The target is an HTH tetR-type domain-containing protein.

Target sequence: MSTTGRRPDAAQNRTRIVEAARAALAESQHVHLNEIAKRAGVGQGTLYRNFSNREALLAEVYRRDVDELVAAATDLLAAHEPGEALRKWLDRVIDYAEVKRGVLAALEPEAWQDLVAHSHNPIEGALGLLLDAAKAAGSIRTDVGARGVLLLIAYLSRVRHDEWEAMARPLMNVIFDGLRRQGADG

Starting minibinder sequence: SEENFDGLDDDEVFEAMLAIELPMIFLGPERPDGSNLFDLHRDPSTAYGRLFDRYKEVWRREQAQ

All structures and binding effects described here are computed estimates that only experiments could confirm.

## Variant 1: position 23

Changing the binder's proline 23 to alanine raises the predicted affinity. Pro23, in helix 1, rests against the target's Ser157, whereas alanine only grazes Ser157 and Ala154. Nearby, binder residues Leu18, Leu22 and Ile25 gain contacts with the target's Ala105, Ala97 and Tyr62, respectively, although His41 and Phe52 lose their links to its Gln113. Proline lacks the backbone NH used in helical hydrogen bonding, so alanine may let the helix settle more comfortably. This variant becomes the template, the best design so far and the basis for further substitutions.

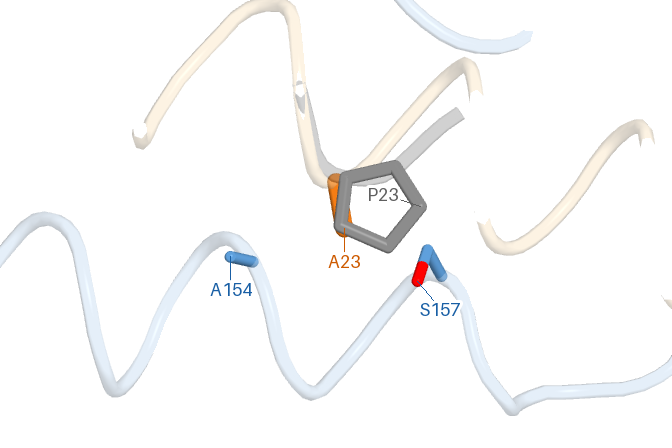
Proline 23 to alanine near the target's Ala154 and Ser157, with the old side chain gray, the new one orange and target residues blue. Throughout, dashed lines are the polar contacts of just the one model drawn; some don't hold up in repeat predictions, and the text doesn't count them.

## Variant 2: positions 25, 38 and 56

Should isoleucine 25 to tyrosine, phenylalanine 38 to threonine and lysine 56 to glutamine be adopted, the target is predicted to be held more weakly. Tyr25 reaches the target's Ile123 but gives up its Tyr96. In helix 2, the small Thr38 keeps only Gln113 of the target residues that phenylalanine covered, losing Trp112 and Ala117. In helix 3, neutral Gln56 cannot maintain the salt bridge to the target's Glu110. Any of these losses could matter, and the template is retained.

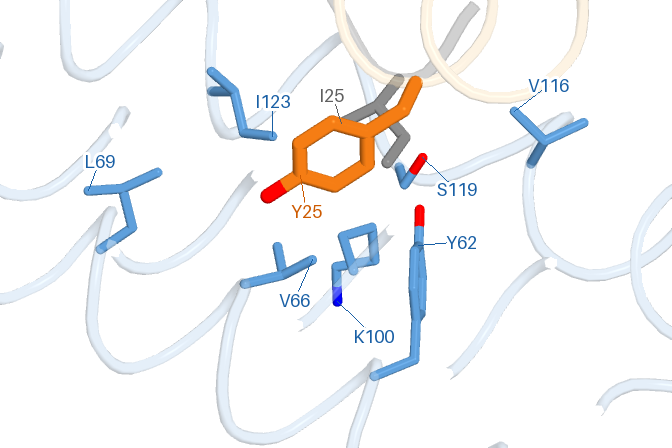
Isoleucine 25 to tyrosine among target residues including Tyr62, Lys100 and Ile123.

## Variant 3: positions 19 and 62

Alanine 19 to threonine with glutamate 62 to arginine is predicted to leave binding about the same. Ala19 already hydrogen bonds through its backbone to the target's Ser157; threonine bonds to that residue's backbone and lies against both it and Arg158. Position 62, late in helix 3, trades a glancing contact with the target's His30 for a hydrogen bond to its Gln29. Such polar bonds may do little more than replace bonds to water. Neither substitution is kept.

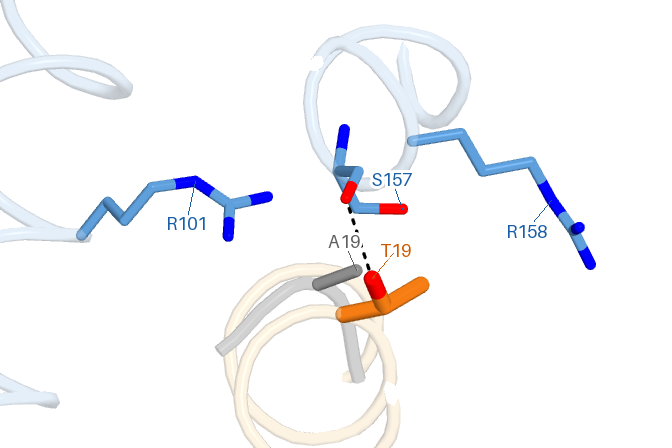
Alanine 19 to threonine beside the target's Arg101, Ser157 and Arg158.

## Variant 4: position 21

Predicted affinity after glutamate 21 to valine stands roughly level with that of the template. Glu21, in helix 1, hydrogen bonds to the target's Trp112 and rests on it. Valine gives up the bond but touches both Trp112 and Leu104, while the binder's Met24 and Phe38 slip off Trp112. The gains and losses appear to cancel, and the template stays.

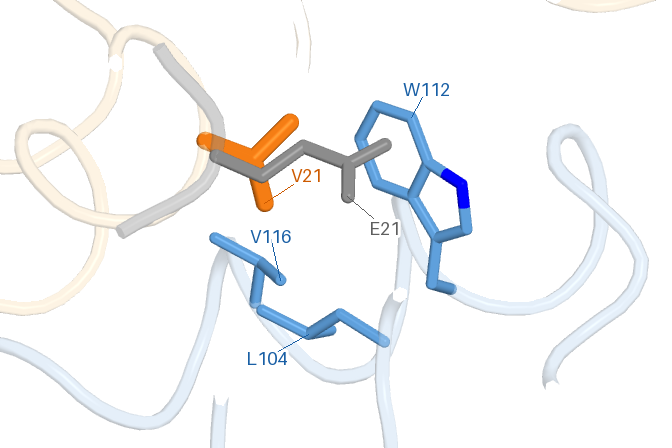
Glutamate 21 to valine near the target's Leu104, Trp112 and Val116.

## Variant 5: positions 18 and 21

For leucine 18 to isoleucine with glutamate 21 to valine, the computed binding outlook is neutral. Ile18 meets the same target residues as leucine, namely Arg101, Leu104 and Ala105, and Val21 again exchanges a hydrogen bond for nonpolar contact. Position 18 seems to accept either branched hydrocarbon side chain. The template is unchanged.

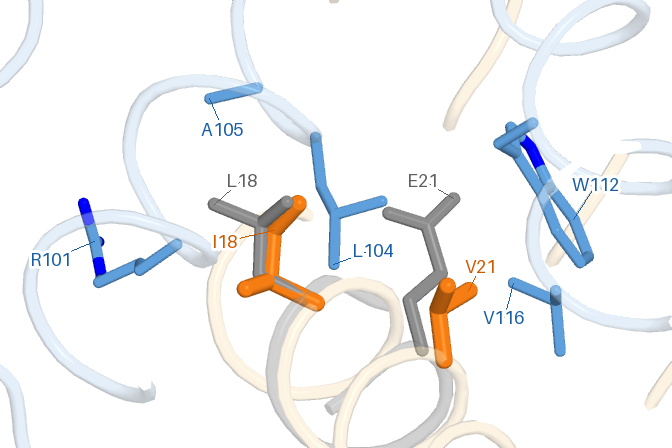
Leucine 18 to isoleucine and glutamate 21 to valine, with target residues including Leu104, Ala105 and Trp112.

## Variant 6: position 19

Alanine 19 to threonine, on its own, leaves the modelled complex about as stable as before. Threonine again bonds to the backbone of the target's Ser157 and adds contact with Ser157 and Arg158. Extra contact evidently need not bring a predicted gain, and Ala19 stays.

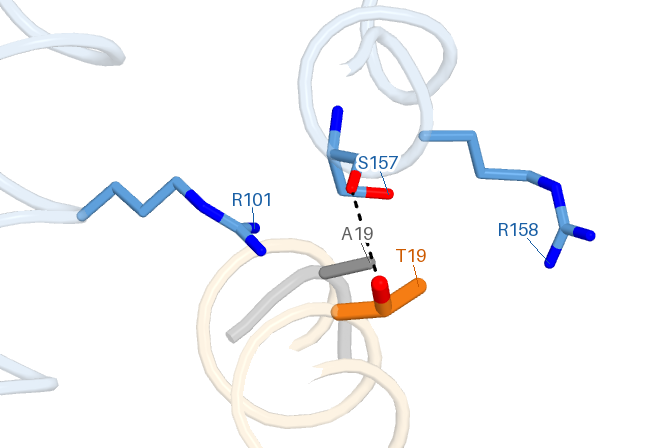
Alanine 19 to threonine, with the target's Arg101, Ser157 and Arg158.

## Variant 7: positions 52 and 62

With phenylalanine 52 to tyrosine and glutamate 62 to arginine, predicted affinity goes up. In helix 3, Tyr52 keeps the ring against the target's Pro109 and Trp112, loses Glu110 and adds a hydrogen bond to the Pro109 backbone, a role suited to its hydroxyl. Arg62 only brushes the target's Gln29. Binder contacts with Trp112 also shift, as Leu18 and Tyr55 arrive, Met24 and His41 leave, and Glu21 loses its hydrogen bond. Arg62 brought no evident benefit in variant 3, but Tyr52 is untested alone, so the gain belongs to the pair. Both enter the template.

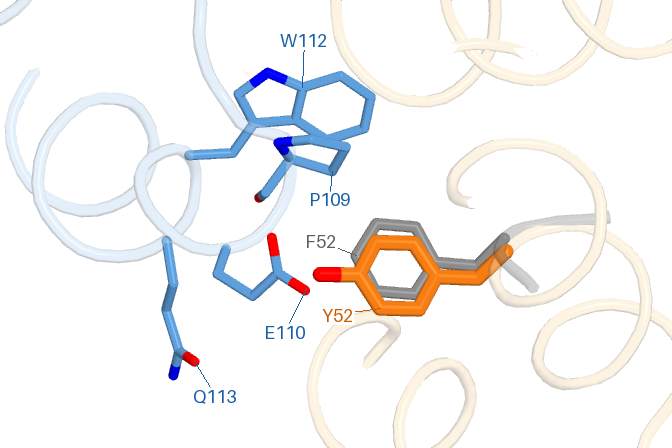
Phenylalanine 52 to tyrosine beside the target's Pro109, Glu110, Trp112 and Gln113.

## Variant 8: positions 28, 38 and 55

Should glycine 28 to tyrosine, phenylalanine 38 to valine and tyrosine 55 to isoleucine be adopted, the target is expected to be held far more weakly. The variant cannot be placed reliably on the target, so its new contacts are unknown. It removes two rings, one on the target's Gln113, Val116 and Ala117 and the other on its Pro109 and Trp112. It also puts a bulky residue in a loop near the target's His120, where glycine's flexibility may be needed. The template is retained.

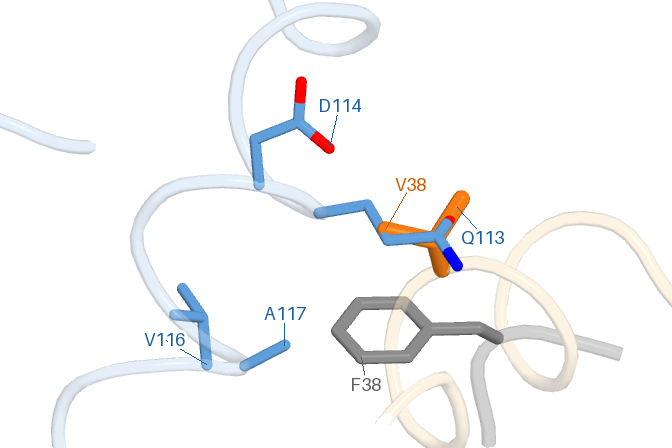
Phenylalanine 38 to valine, laid onto the earlier design's pose, near the target's Gln113, Val116 and Ala117.

## Variant 9: positions 21, 41 and 64

Together, glutamate 21 to valine, histidine 41 to methionine and alanine 64 to glutamine are predicted to strengthen binding. Val21 adds the target's Leu104 to its contact with Trp112, and in this template Glu21 has no hydrogen bond left to lose. In helix 2, Met41 reaches Trp112, where histidine had no lasting contact. Position 64 stays clear of the target, and the binder's Tyr52 loses its bond to Pro109. A more nonpolar surround for the tryptophan is a plausible explanation, though no single substitution can be credited. All three join the template.

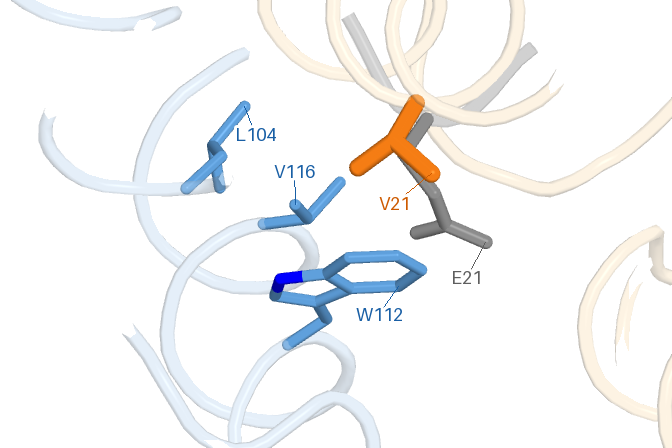
Glutamate 21 to valine beside the target's Leu104, Trp112 and Val116.

## Variant 10: position 19

Predicted affinity after alanine 19 to threonine stands about level with that of the new template. Alanine here scarcely meets the target's Ser157, whereas threonine hydrogen bonds to its backbone and to Arg101, and lies against Ser157 and Arg158. The cost of shedding water may offset these bonds. The substitution is not kept.

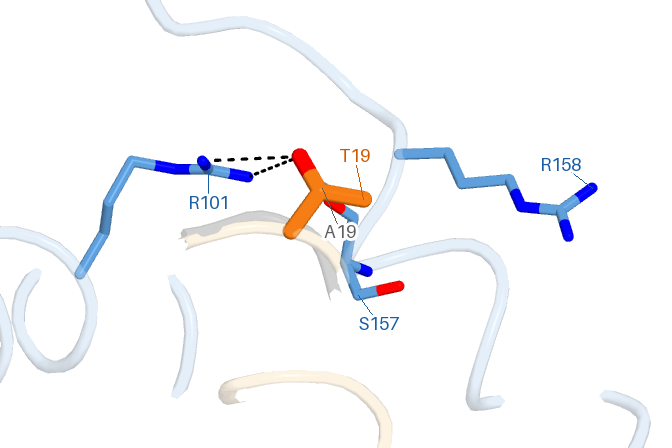
Alanine 19 to threonine near the target's Arg101, Ser157 and Arg158.

## Variant 11: positions 22, 38 and 60

For leucine 22 to phenylalanine, phenylalanine 38 to glycine and arginine 60 to histidine, the computed binding outlook is unfavorable. Phe22 reaches the target's Ala97 and Trp164 but leaves its Lys100. Gly38 abandons the target's Trp112, Gln113 and Val116, and glycine may also loosen helix 2. His60 loses arginine's salt bridge to the target's Glu110. The individual costs cannot be separated, and the template stays.

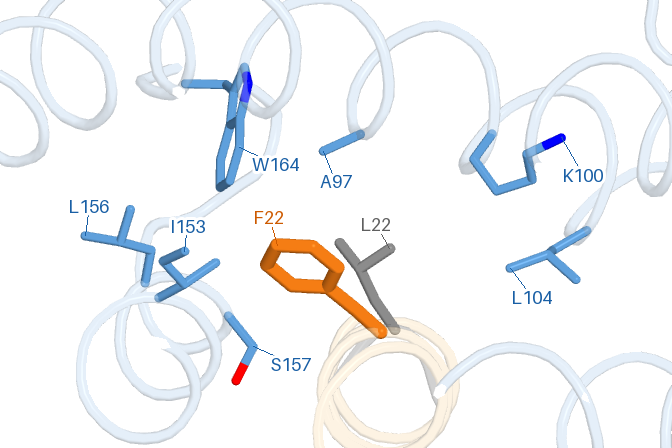
Leucine 22 to phenylalanine among target residues including Ala97, Lys100, Ser157 and Trp164.

## Variant 12: positions 26, 38 and 52

Phenylalanine 26 to arginine, phenylalanine 38 to asparagine and tyrosine 52 to leucine greatly destabilize the modelled complex. Phe26, in helix 1, sits against the target's nonpolar Val93, Leu150 and Ile153. Arginine keeps only Ile153 and brings a positive charge close to the target's Lys100, which probably repels it. Asn38 makes only a faint contact with the target's Gln113, and Leu52 keeps Trp112 but loses Pro109. A regained salt bridge from the binder's Lys56 to Glu110 does not compensate. The template is retained.

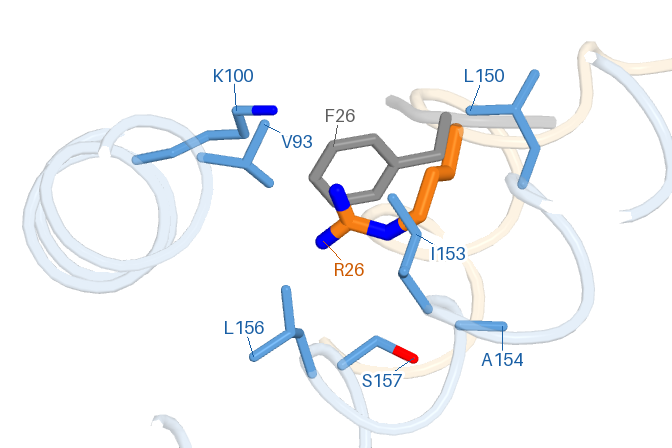
Phenylalanine 26 to arginine among target residues including Val93, Lys100, Leu150 and Ile153.

## Variant 13: positions 18, 42 and 47

With leucine 18 to glutamine, arginine 42 to asparagine and alanine 47 to proline, predicted affinity goes down. Polar Gln18 keeps the target's Leu104 but loses its Ala105 and Trp112. The shorter Asn42, in helix 2, drops arginine's hydrogen bond to the target's Gln113. Position 47 makes no lasting target contact either way, although proline could disturb helix 3. None is carried forward.

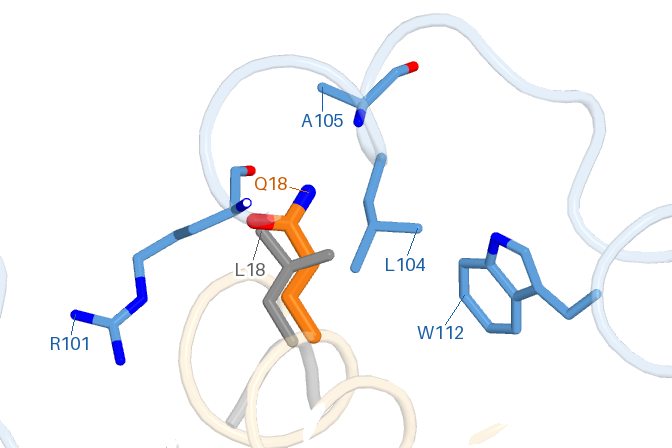
Leucine 18 to glutamine near the target's Arg101, Leu104, Ala105 and Trp112.

## Variant 14: positions 19, 35 and 42

Should alanine 19 to threonine, serine 35 to glutamate and arginine 42 to asparagine be adopted, the target is predicted to be held about as tightly. Thr19 again meets the target's Ser157 and Arg158, and loop position 35 stays off the interface. Asn42 again loses the bond to the target's Gln113, while the binder's Tyr52 regains its bond to Pro109. Arg42 thus looks dispensable, which suggests that the loss in variant 13 arose at position 18, 47 or both. The template stays.

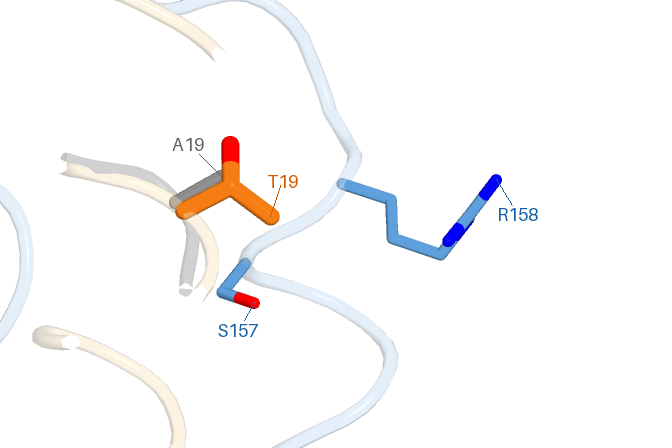
Alanine 19 to threonine beside the target's Ser157 and Arg158.

## Variant 15: positions 42 and 63

Arginine 42 to glutamate with glutamine 63 to isoleucine is predicted to leave binding essentially unchanged. Glu42 forfeits the hydrogen bond to the target's Gln113. Near the end of helix 3, Ile63 rests on the target's Gln29, whereas glutamine only grazed its Arg54. These contacts appear to carry little weight, and neither substitution is kept.

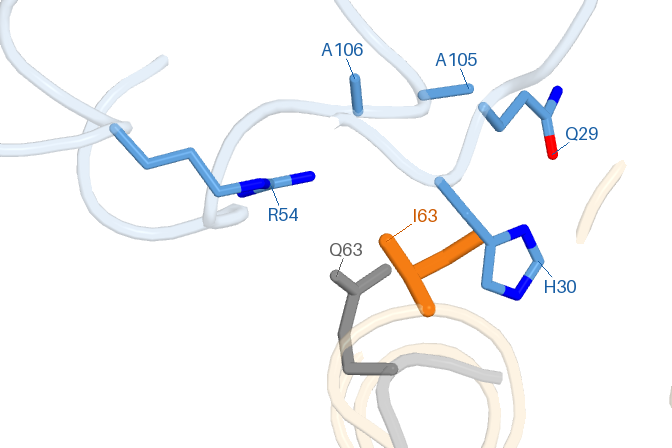
Glutamine 63 to isoleucine near target residues including Gln29, His30 and Arg54.

## What the target asks of a binder

The best design is variant 9, which carries Val21, Ala23, Met41, Tyr52, Arg62 and Gln64. Its interface is modelled with confidence, and it is predicted to bind far better than the starting design.

Final sequence: SEENFDGLDDDEVFEAMLAIVLAMIFLGPERPDGSNLFDLMRDPSTAYGRLYDRYKEVWRRRQQQ

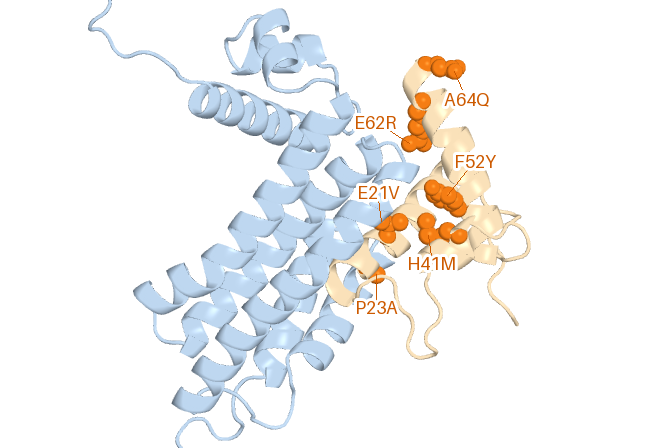
The final complex, with the target pale blue, the binder pale orange and side chains that differ from the start as orange spheres.

The predictions favor a largely nonpolar surround for the target's Trp112, supplied by the binder's Met17, Leu18, Val21, Phe38, Met41, Tyr52 and Tyr55. Toward the end of helix 1, binder residues Ile25, Phe26 and Leu27 cover a second patch that includes the target's Tyr96, Val93, Leu150 and Ile153. Two features go untested: the binder's Trp59 bonds to the backbone of the target's Ala105 and Leu107, and its Glu15 pairs with Arg101. A second salt bridge joins the binder's Arg60 to the target's Glu110.

On the binder, the predictions favor alanine over proline at 23, a branched hydrocarbon at 18 and aromatic rings at 26, 38, 52 and 55. The evidence for those rings comes from combined substitutions, although every variant that replaces Phe38 fares worse. The changes to avoid are small or polar residues in place of these large nonpolar ones, a positive charge near the target's Lys100 and, more tentatively, proline within a helix. Extra polar contacts from positions 19, 42 and 62 offer little predicted benefit.